# Shaping a nanobody against nitroreductase, step by step

An arginine on a strand of nitroreductase stood out at this site, a positive charge beside a hydrophobic patch and several glutamates. The starting nanobody met this surface mainly through its CDR2 and CDR3 loops.

Target sequence: MSGRSSGPPRVIVKATEPVARALAGRRWFPLWAVIHHRGRRSGTAYATPVALVPTVNPHEIVIGLPWGVQTNWAHNVIAAGGATLRWKGRDQPVVAPRIVEAAEAATLARPAFRPIVRRMPAAIVLERA

Starting nanobody: QVQLQESGGGLVQAGGSLTLSCAVSGLIDSIGGVGWFRQAPGKEREFVAAIVLRLDFTYYTDSVKGRFTISRDNAKNTVFLQMNSLKPEDTAVYYCAAHERGRYWRPNAPENYDYWGQGTQVTVSS

Predicted starting complex, target first:
Amino acid sequence: MSGRSSGPPRVIVKATEPVARALAGRRWFPLWAVIHHRGRRSGTAYATPVALVPTVNPHEIVIGLPWGVQTNWAHNVIAAGGATLRWKGRDQPVVAPRIVEAAEAATLARPAFRPIVRRMPAAIVLERA
Amino acid sequence: QVQLQESGGGLVQAGGSLTLSCAVSGLIDSIGGVGWFRQAPGKEREFVAAIVLRLDFTYYTDSVKGRFTISRDNAKNTVFLQMNSLKPEDTAVYYCAAHERGRYWRPNAPENYDYWGQGTQVTVSS
Repeated sequence: MSGRSSGPPRVIVKATEPVARALAGRRWFPLWAVIHHRGRRSGTAYATPVALVPTVNPHEIVIGLPWGVQTNWAHNVIAAGGATLRWKGRDQPVVAPRIVEAAEAATLARPAFRPIVRRMPAAIVLERA
Repeated sequence: QVQLQESGGGLVQAGGSLTLSCAVSGLIDSIGGVGWFRQAPGKEREFVAAIVLRLDFTYYTDSVKGRFTISRDNAKNTVFLQMNSLKPEDTAVYYCAAHERGRYWRPNAPENYDYWGQGTQVTVSS
């Protein structure tokens, strides 16, 4: 279904959380983090909960996009060229964001998590700064 | 094993429009993204736009946002760059480039592209 935009897309935290909340109570599933981003037009600061995918390379950050490439916080991160990721109580600058197909994201994931990643329509990959 | 051929360049007056095409042939299924770069005389090659083919997700350099649109056909073997509201500063040789799936890729980094076309000249006169 094609979306219409009369302004920057906005993703409500409750609407964008369902996959993350579904995985939250599972000890072997991806780790919880919060991504801090700013609205492209408004400059408003947002904090969005995300589930990290364990990766083979610890400098790579993979986050699934269960709602696809129209996910507003991901667009904000791409536009800014990075974000701050709060993980395990620490702020980690992340850079070089790119939207990738689920198949590519799965190759970055630890093997046990590849089936979960492959179910996503897309993912965003970032690097620790 | 992938070949890229640009077309659609030419001379146009400022304010005008052009559409560039990048025909992709060979192992097309091995390509995950296509980018457009440009190089003006005496300057370094610079990023213009890119598209993640299977996701239709697009990137643009700031100077072309709102004026240029990158797109692809349904068969995914041709990528287009629609250039509107052209300025003399847009004069350059335009190159399309392709990124092989499964390899590291920053869309704005020329070194992350595995295949390059030969270029097509765009000249915008005042």

Every structure and binding outcome here was computed, and none was measured. Residues are numbered sequentially along each chain, without an antibody numbering scheme. Substitutions always refer to the binder, and each step was compared with the parent sequence, the best design up to that point.

## 1. Val52Ile/Leu55Lys

In CDR2, Val52 grazed target Ile99, while Leu55 packed against target Val69, Val100, Glu101 and Ala122. Computed for this pair: far weaker binding. No reliable pose emerged, and the parent sequence stayed. Lysine may have been a poor fit for a largely hydrophobic patch, though Val52Ile could have contributed.

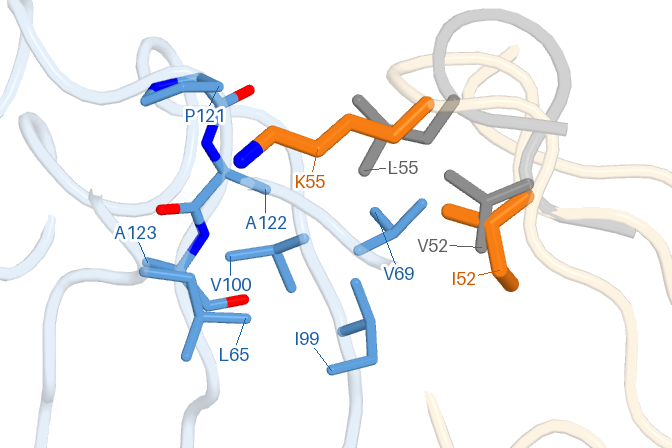
Val52Ile/Leu55Lys laid onto the parent's pose near target Val69, Ile99, Val100 and Ala122, with old side chains gray, new ones orange and target residues blue. Dashes in these pictures mark polar contacts in a single prediction; only those that persist from model to model count as bonds in the text.

## 2. Gly33Glu/Trp105Tyr

Gly33 in CDR1 had no consistent target contact, and Trp105 in CDR3 made a backbone hydrogen bond to target Arg98. The variant showed improved predicted binding and became the parent sequence.

Neither new residue held a steady contact, but others shifted. Binder Tyr59 gained packing on target Arg98, and binder Gly102 a backbone hydrogen bond to target Glu104. Binder Tyr104 gained packing on target Val100 and lost its hydrogen bond to target Glu127. The benefit may have been indirect, and could not be assigned to either substitution.

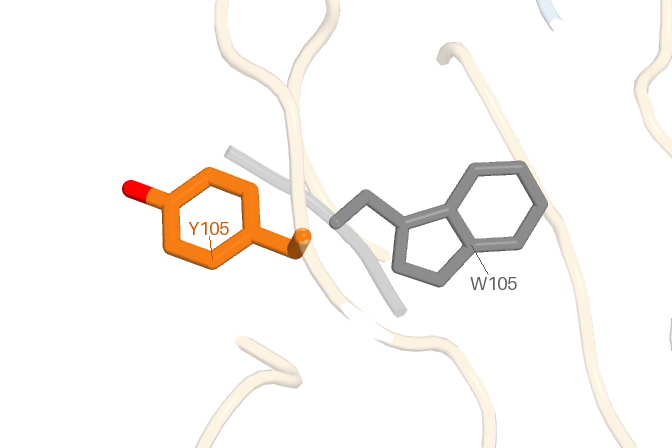
Trp105Tyr, with the old binder laid onto the new pose and no target residue close enough to draw.

## 3. Arg54His/Arg103Asn

Arg54 in CDR2 rested on target Glu101, and Arg103 in CDR3 brushed target Glu104 and Thr107. The short version: likely much worse binding. The model found no convincing pose, and the pair was dropped. Both substitutions removed positive charge near a target glutamate, plausibly weakening electrostatic attraction.

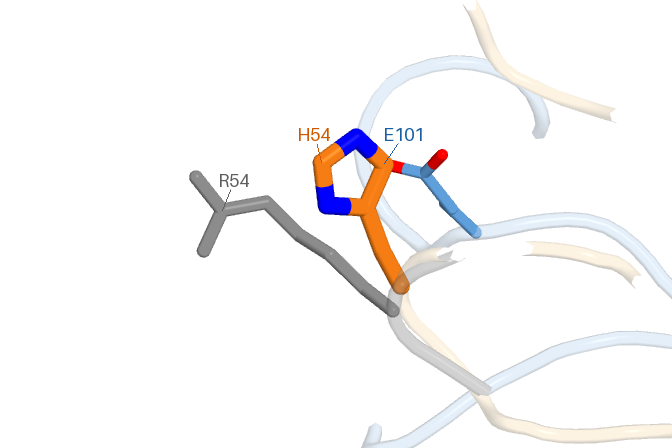
Arg54His beside target Glu101.

## 4. Leu55Phe/Tyr104Ser

Leu55 sat against target Val69, Val100 and Glu101. Tyr104 in CDR3 covered target Val100, Leu108 and Val125 and made a backbone hydrogen bond to target Thr107. Predicted binding fell sharply, no dependable pose remained, and the parent sequence was kept. Serine was probably too small to cover the same surface, and phenylalanine may have crowded the leucine's place.

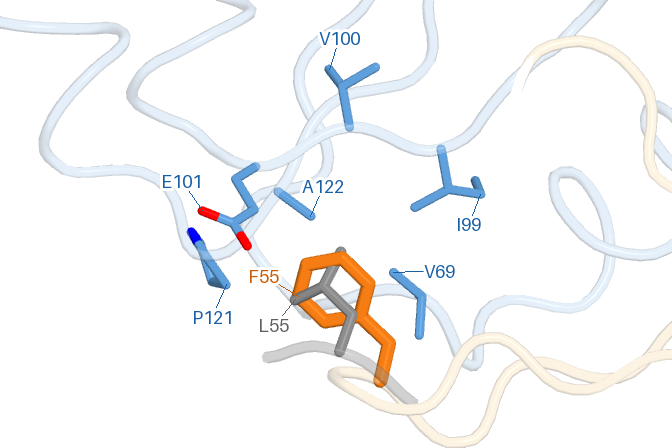
Leu55Phe among target Val69, Val100, Glu101 and Ala122.

## 5. His99Arg

His99 in CDR3 made only glancing contact with target Glu104. The His99Arg variant showed improved binding in the prediction and was carried forward. The new arginine formed a salt bridge with that glutamate. Arginine is longer than histidine and more reliably charged, which probably explained the gain from this lone substitution.

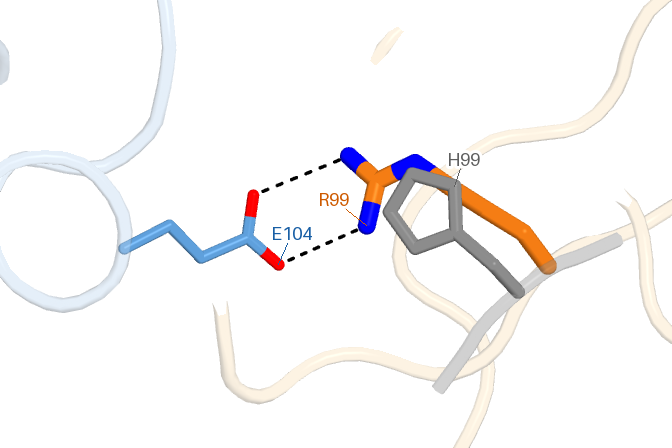
His99Arg beside target Glu104.

## 6. Phe57Trp/Tyr104Pro

Phe57 in CDR2 lay against target His75, Ile78 and Ile99. Binder Tyr104 packed on target Arg98, Val100, Leu108 and Val125, with backbone hydrogen bonds to target Glu104 and Thr107. The short version: likely far worse binding, so neither substitution was retained.

Tryptophan kept the phenylalanine's contacts and reached target Val69, but proline only skimmed target Glu104 and Thr107. Binder Tyr105 moved onto target Arg98, Val100 and Glu104, while binder Arg99 and Gly102 lost their bonds to that glutamate. Proline, lacking both an aromatic ring and a backbone NH, was the likelier cause, though it was not tested alone.

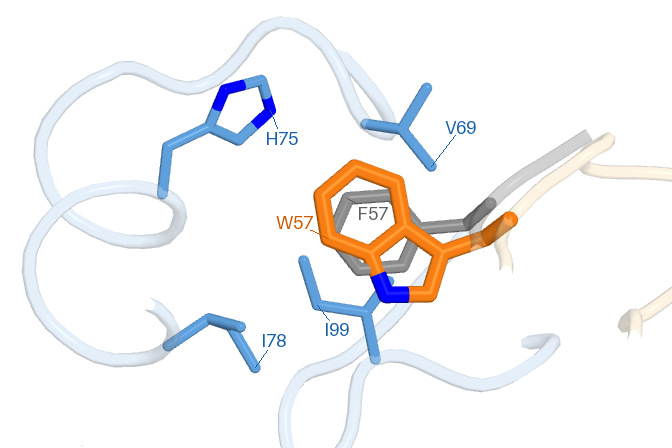
Phe57Trp against target Val69, His75, Ile78 and Ile99.

## 7. Ser30Ile/Arg103Gly

Ser30 in CDR1 had no lasting target contact, whereas binder Arg103 leaned on target Thr107. Computed for this pair: weaker binding, leaving the parent sequence in place. Isoleucine also stayed clear of the target, and glycine merely brushed target Glu104 and Thr107. Losing the arginine's packing and charge may have accounted for the decline.

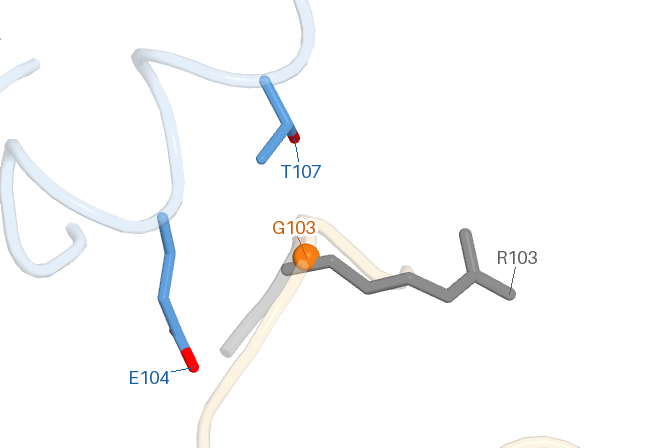
Arg103Gly near target Glu104 and Thr107.

## 8. Glu33Trp/Arg99Tyr

By now binder Glu33 formed a salt bridge with target Arg98, as binder Arg99 did with target Glu104. The variant showed greatly reduced predicted binding and was discarded. No trustworthy pose was found. Neutral aromatic rings could not recreate either charge pair, and their bulk may have added to the cost.

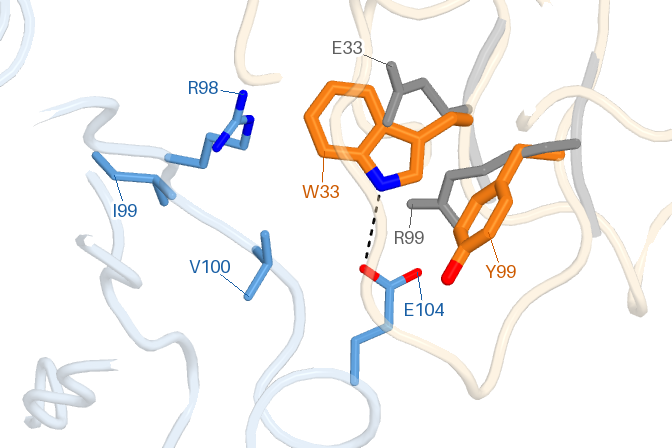
Glu33Trp/Arg99Tyr near target Arg98, Ile99, Val100 and Glu104.

## 9. Val52Leu/Arg103Ala

Binder Val52 lightly touched target Arg98 and Ile99, and binder Arg103 packed on target Thr107. The short version: likely worse binding, and the parent sequence stood.

Alanine still packed on target Thr107, and leucine added a faint touch on target Val100. However, binder Leu55 slipped off target Ile99, and binder Phe57 off target Ile78. The larger leucine may have nudged CDR2, or the arginine's charge may have been missed.

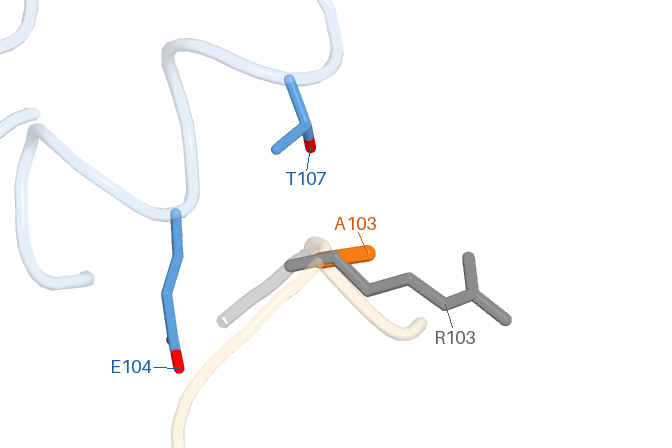
Arg103Ala near target Glu104 and Thr107.

## 10. Thr58Pro/Pro107Gln

Thr58 in CDR2 made no steady target contact, and Pro107 in CDR3 rested on target Arg98. Computed for this pair: tighter binding, making it the new parent sequence.

Binder Pro58 remained out of contact, and binder Gln107 only grazed target Arg98. Elsewhere, binder Tyr105 gained a backbone hydrogen bond to target Arg98 and binder Arg106 packed on target Glu127, although binder Leu55 lost its packing on target Ile99. Proline restricts the backbone, so adding one to CDR2 and removing one from CDR3 may have helped the loops settle.

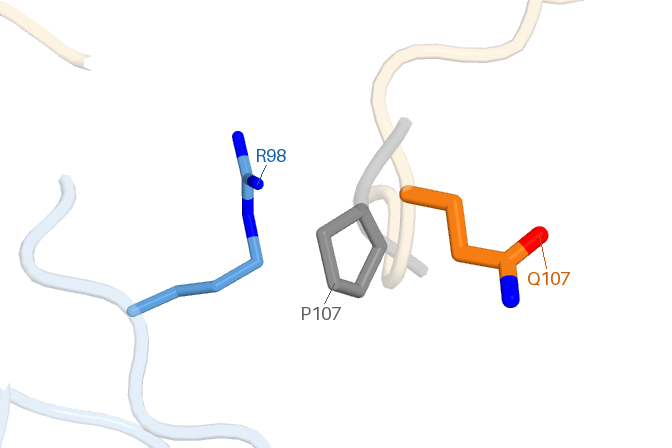
Pro107Gln beside target Arg98.

## 11. Asp29Ser

Asp29 in CDR1 had no persistent contact with the target. The Asp29Ser variant showed essentially unchanged predicted binding and was not adopted. Serine made no steady contact either, suggesting that this position lay outside the interface.

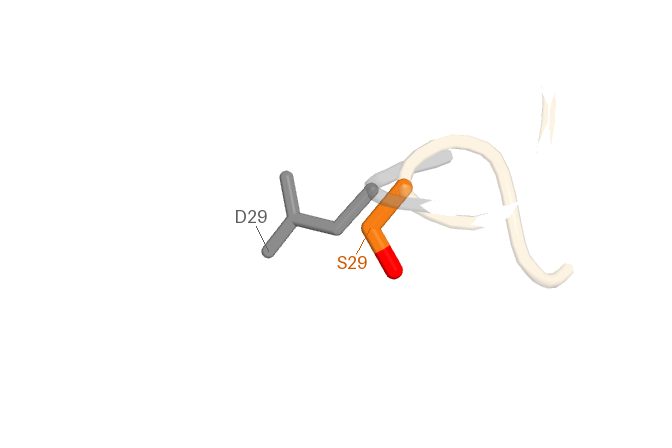
Asp29Ser, with no target residue near enough to draw.

## 12. Glu33Ile/Tyr59Pro

Binder Glu33 was paired with target Arg98. Tyr59 in CDR2 packed on the same arginine and hydrogen-bonded to the backbone of target Ile99. The short version: likely much worse binding. The variant had no credible pose and was set aside. Removing a charge partner and a ring together probably left target Arg98 poorly matched, and proline may also have distorted the binder's backbone.

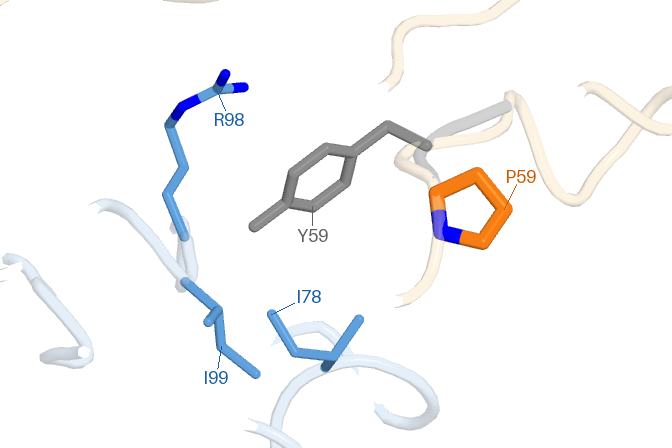
Tyr59Pro laid onto the parent's pose near target Ile78, Arg98 and Ile99.

## 13. Phe57Leu/Glu100Lys

Binder Phe57 contacted target Val69, His75, Ile78 and Ile99, while Glu100 in CDR3 just reached target Glu104. Computed for this pair: roughly unaltered binding, so the parent sequence remained.

Leucine packed only on target Ile99, and lysine stayed at the fringe of target Glu104. Either the ring's wider contacts mattered little, or a more favorable charge near the glutamate offset their loss.

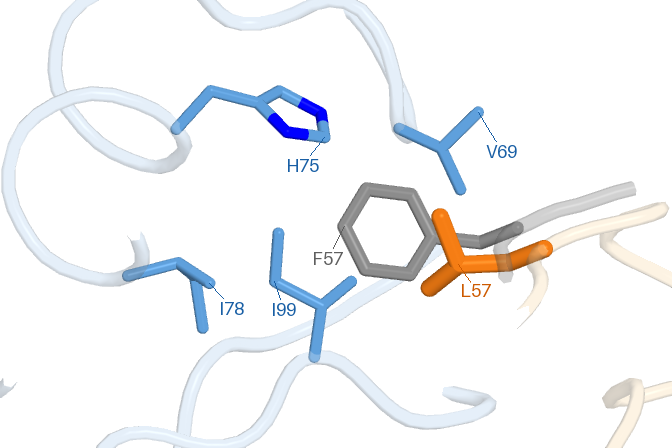
Phe57Leu near target Val69, His75, Ile78 and Ile99.

## 14. Leu55Phe/Tyr104Phe

Binder Leu55 nestled against target Val69, Val100, Glu101 and Ala122, and binder Tyr104 against target Arg98, Val100, Leu108 and Val125. The variant showed sharply reduced predicted binding and was not kept.

Binder Phe55 retained the leucine's contacts, while binder Phe104 exchanged target Arg98 for target Glu104. Binder Tyr59 switched its hydrogen bond from the backbone of target Ile99 to target Arg98. These modest shifts did not explain so large a drop. Leu55Phe also appeared in step 4, making it a suspect, but both steps replaced binder Tyr104 too.

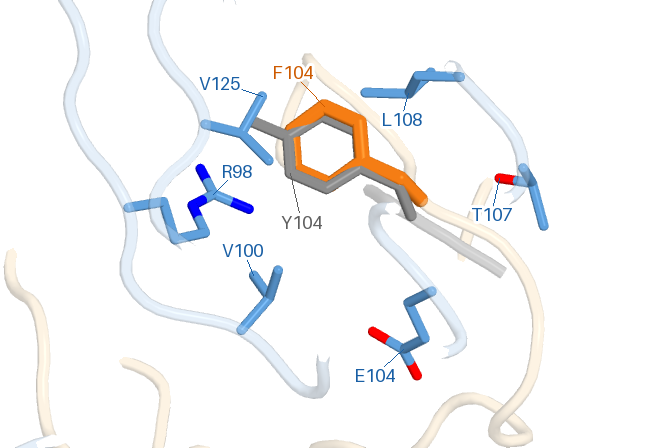
Tyr104Phe among target Arg98, Val100, Glu104, Leu108 and Val125.

## 15. Arg103Glu

In this parent sequence, binder Arg103 had only a light contact with target Glu104. The short version for Arg103Glu: likely far worse binding. No reliable pose survived, and the arginine stayed. Repulsion from the target glutamate was a plausible contributor, although the declines in variants with neutral residues here suggested that losing arginine was itself costly.

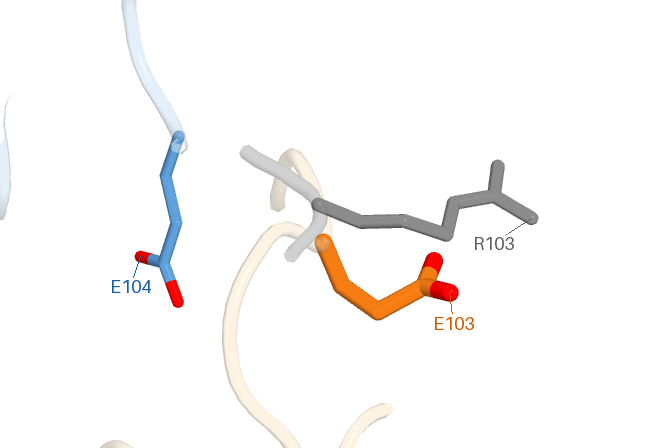
Arg103Glu laid onto the parent's pose beside target Glu104.

## 16. Arg103Ile

The same binder arginine, at the edge of target Glu104, was exchanged for a branched hydrophobic residue. Computed for Arg103Ile: much weaker binding, and the parent sequence was retained.

Isoleucine packed on target Val100, Glu104 and Leu108, but binder Arg106 lost its packing and salt bridge with target Glu127. The new contacts may have pulled CDR3 out of position. Every replacement tried at binder position 103 also removed a positive charge, a possible common cause.

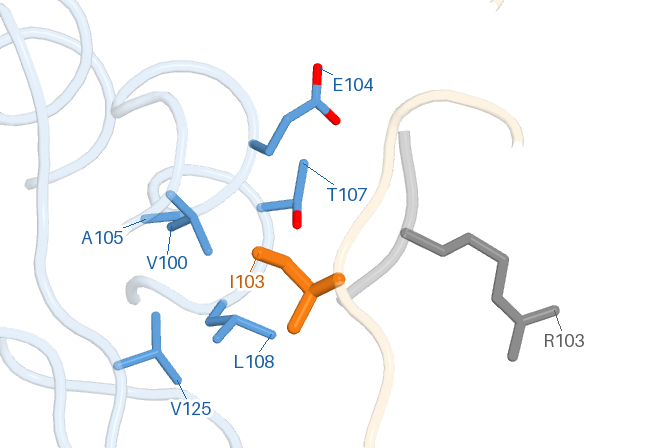
Arg103Ile near target Val100, Glu104 and Leu108, with the old binder laid onto the new pose.

## 17. Arg54Pro/Arg99Lys

Binder Arg54 lay against target Glu101. Binder Arg99 bridged to target Glu104, despite sitting near the like charge of target Arg98. The variant showed greatly reduced predicted binding, gave no convincing pose and was dropped. Lysine preserved the charge, so proline, which removed a charge and constrained CDR2, seemed the likelier cause. Lysine's shorter reach could also have mattered.

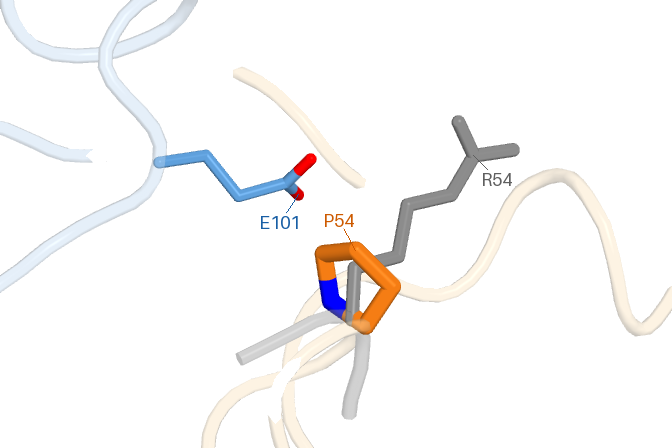
Arg54Pro laid onto the parent's pose beside target Glu101.

## The best design and what the target wants

The best design came from step 10 and carried Gly33Glu/Thr58Pro/His99Arg/Trp105Tyr/Pro107Gln. It was predicted to bind far better than the starting nanobody, with a confidently modelled interface.

Final nanobody: QVQLQESGGGLVQAGGSLTLSCAVSGLIDSIGEVGWFRQAPGKEREFVAAIVLRLDFPYYTDSVKGRFTISRDNAKNTVFLQMNSLKPEDTAVYYCAARERGRYYRQNAPENYDYWGQGTQVTVSS

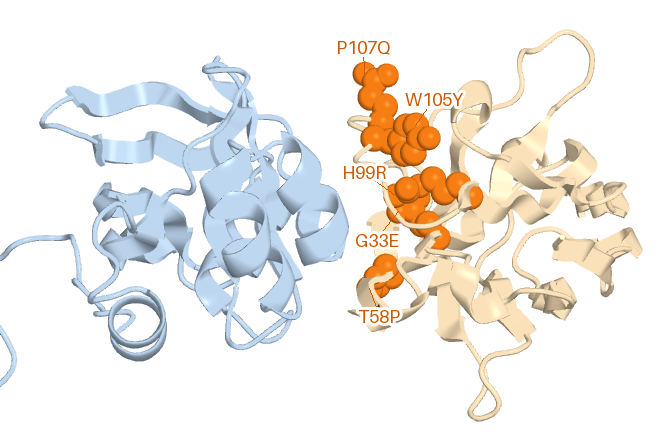
The whole final complex, with the target pale blue, the binder pale orange and side chains that differ from the start shown as orange spheres.

The predictions favored positive charge facing the target's glutamates. Binder Arg99 paired with target Glu104, binder Arg101 with target Glu101, and binder Arg106 with target Glu127. Binder Arg54 and Arg103 also appeared worth keeping, despite modest contacts. Target Arg98 was matched by an acid at binder position 33, the ring of binder Tyr59, and hydrogen bonds from binder Asn108 and the backbone of binder Tyr105.

For hydrophobic packing, the predictions favored leucine at binder position 55, against target Val69, Val100 and Ala122, and tyrosine at binder position 104, over target Val100, Leu108 and Val125. Binder position 57 appeared more tolerant, accepting phenylalanine or, alongside Glu100Lys, leucine.

The predictions argued against replacing binder Arg103, the clearest warning because single substitutions isolated it. Less certainly, since the substitutions came in pairs, they disfavored lysine or phenylalanine at binder position 55, proline at binder positions 54, 59 or 104, and removal of the salt bridges made by binder Glu33 and Arg99.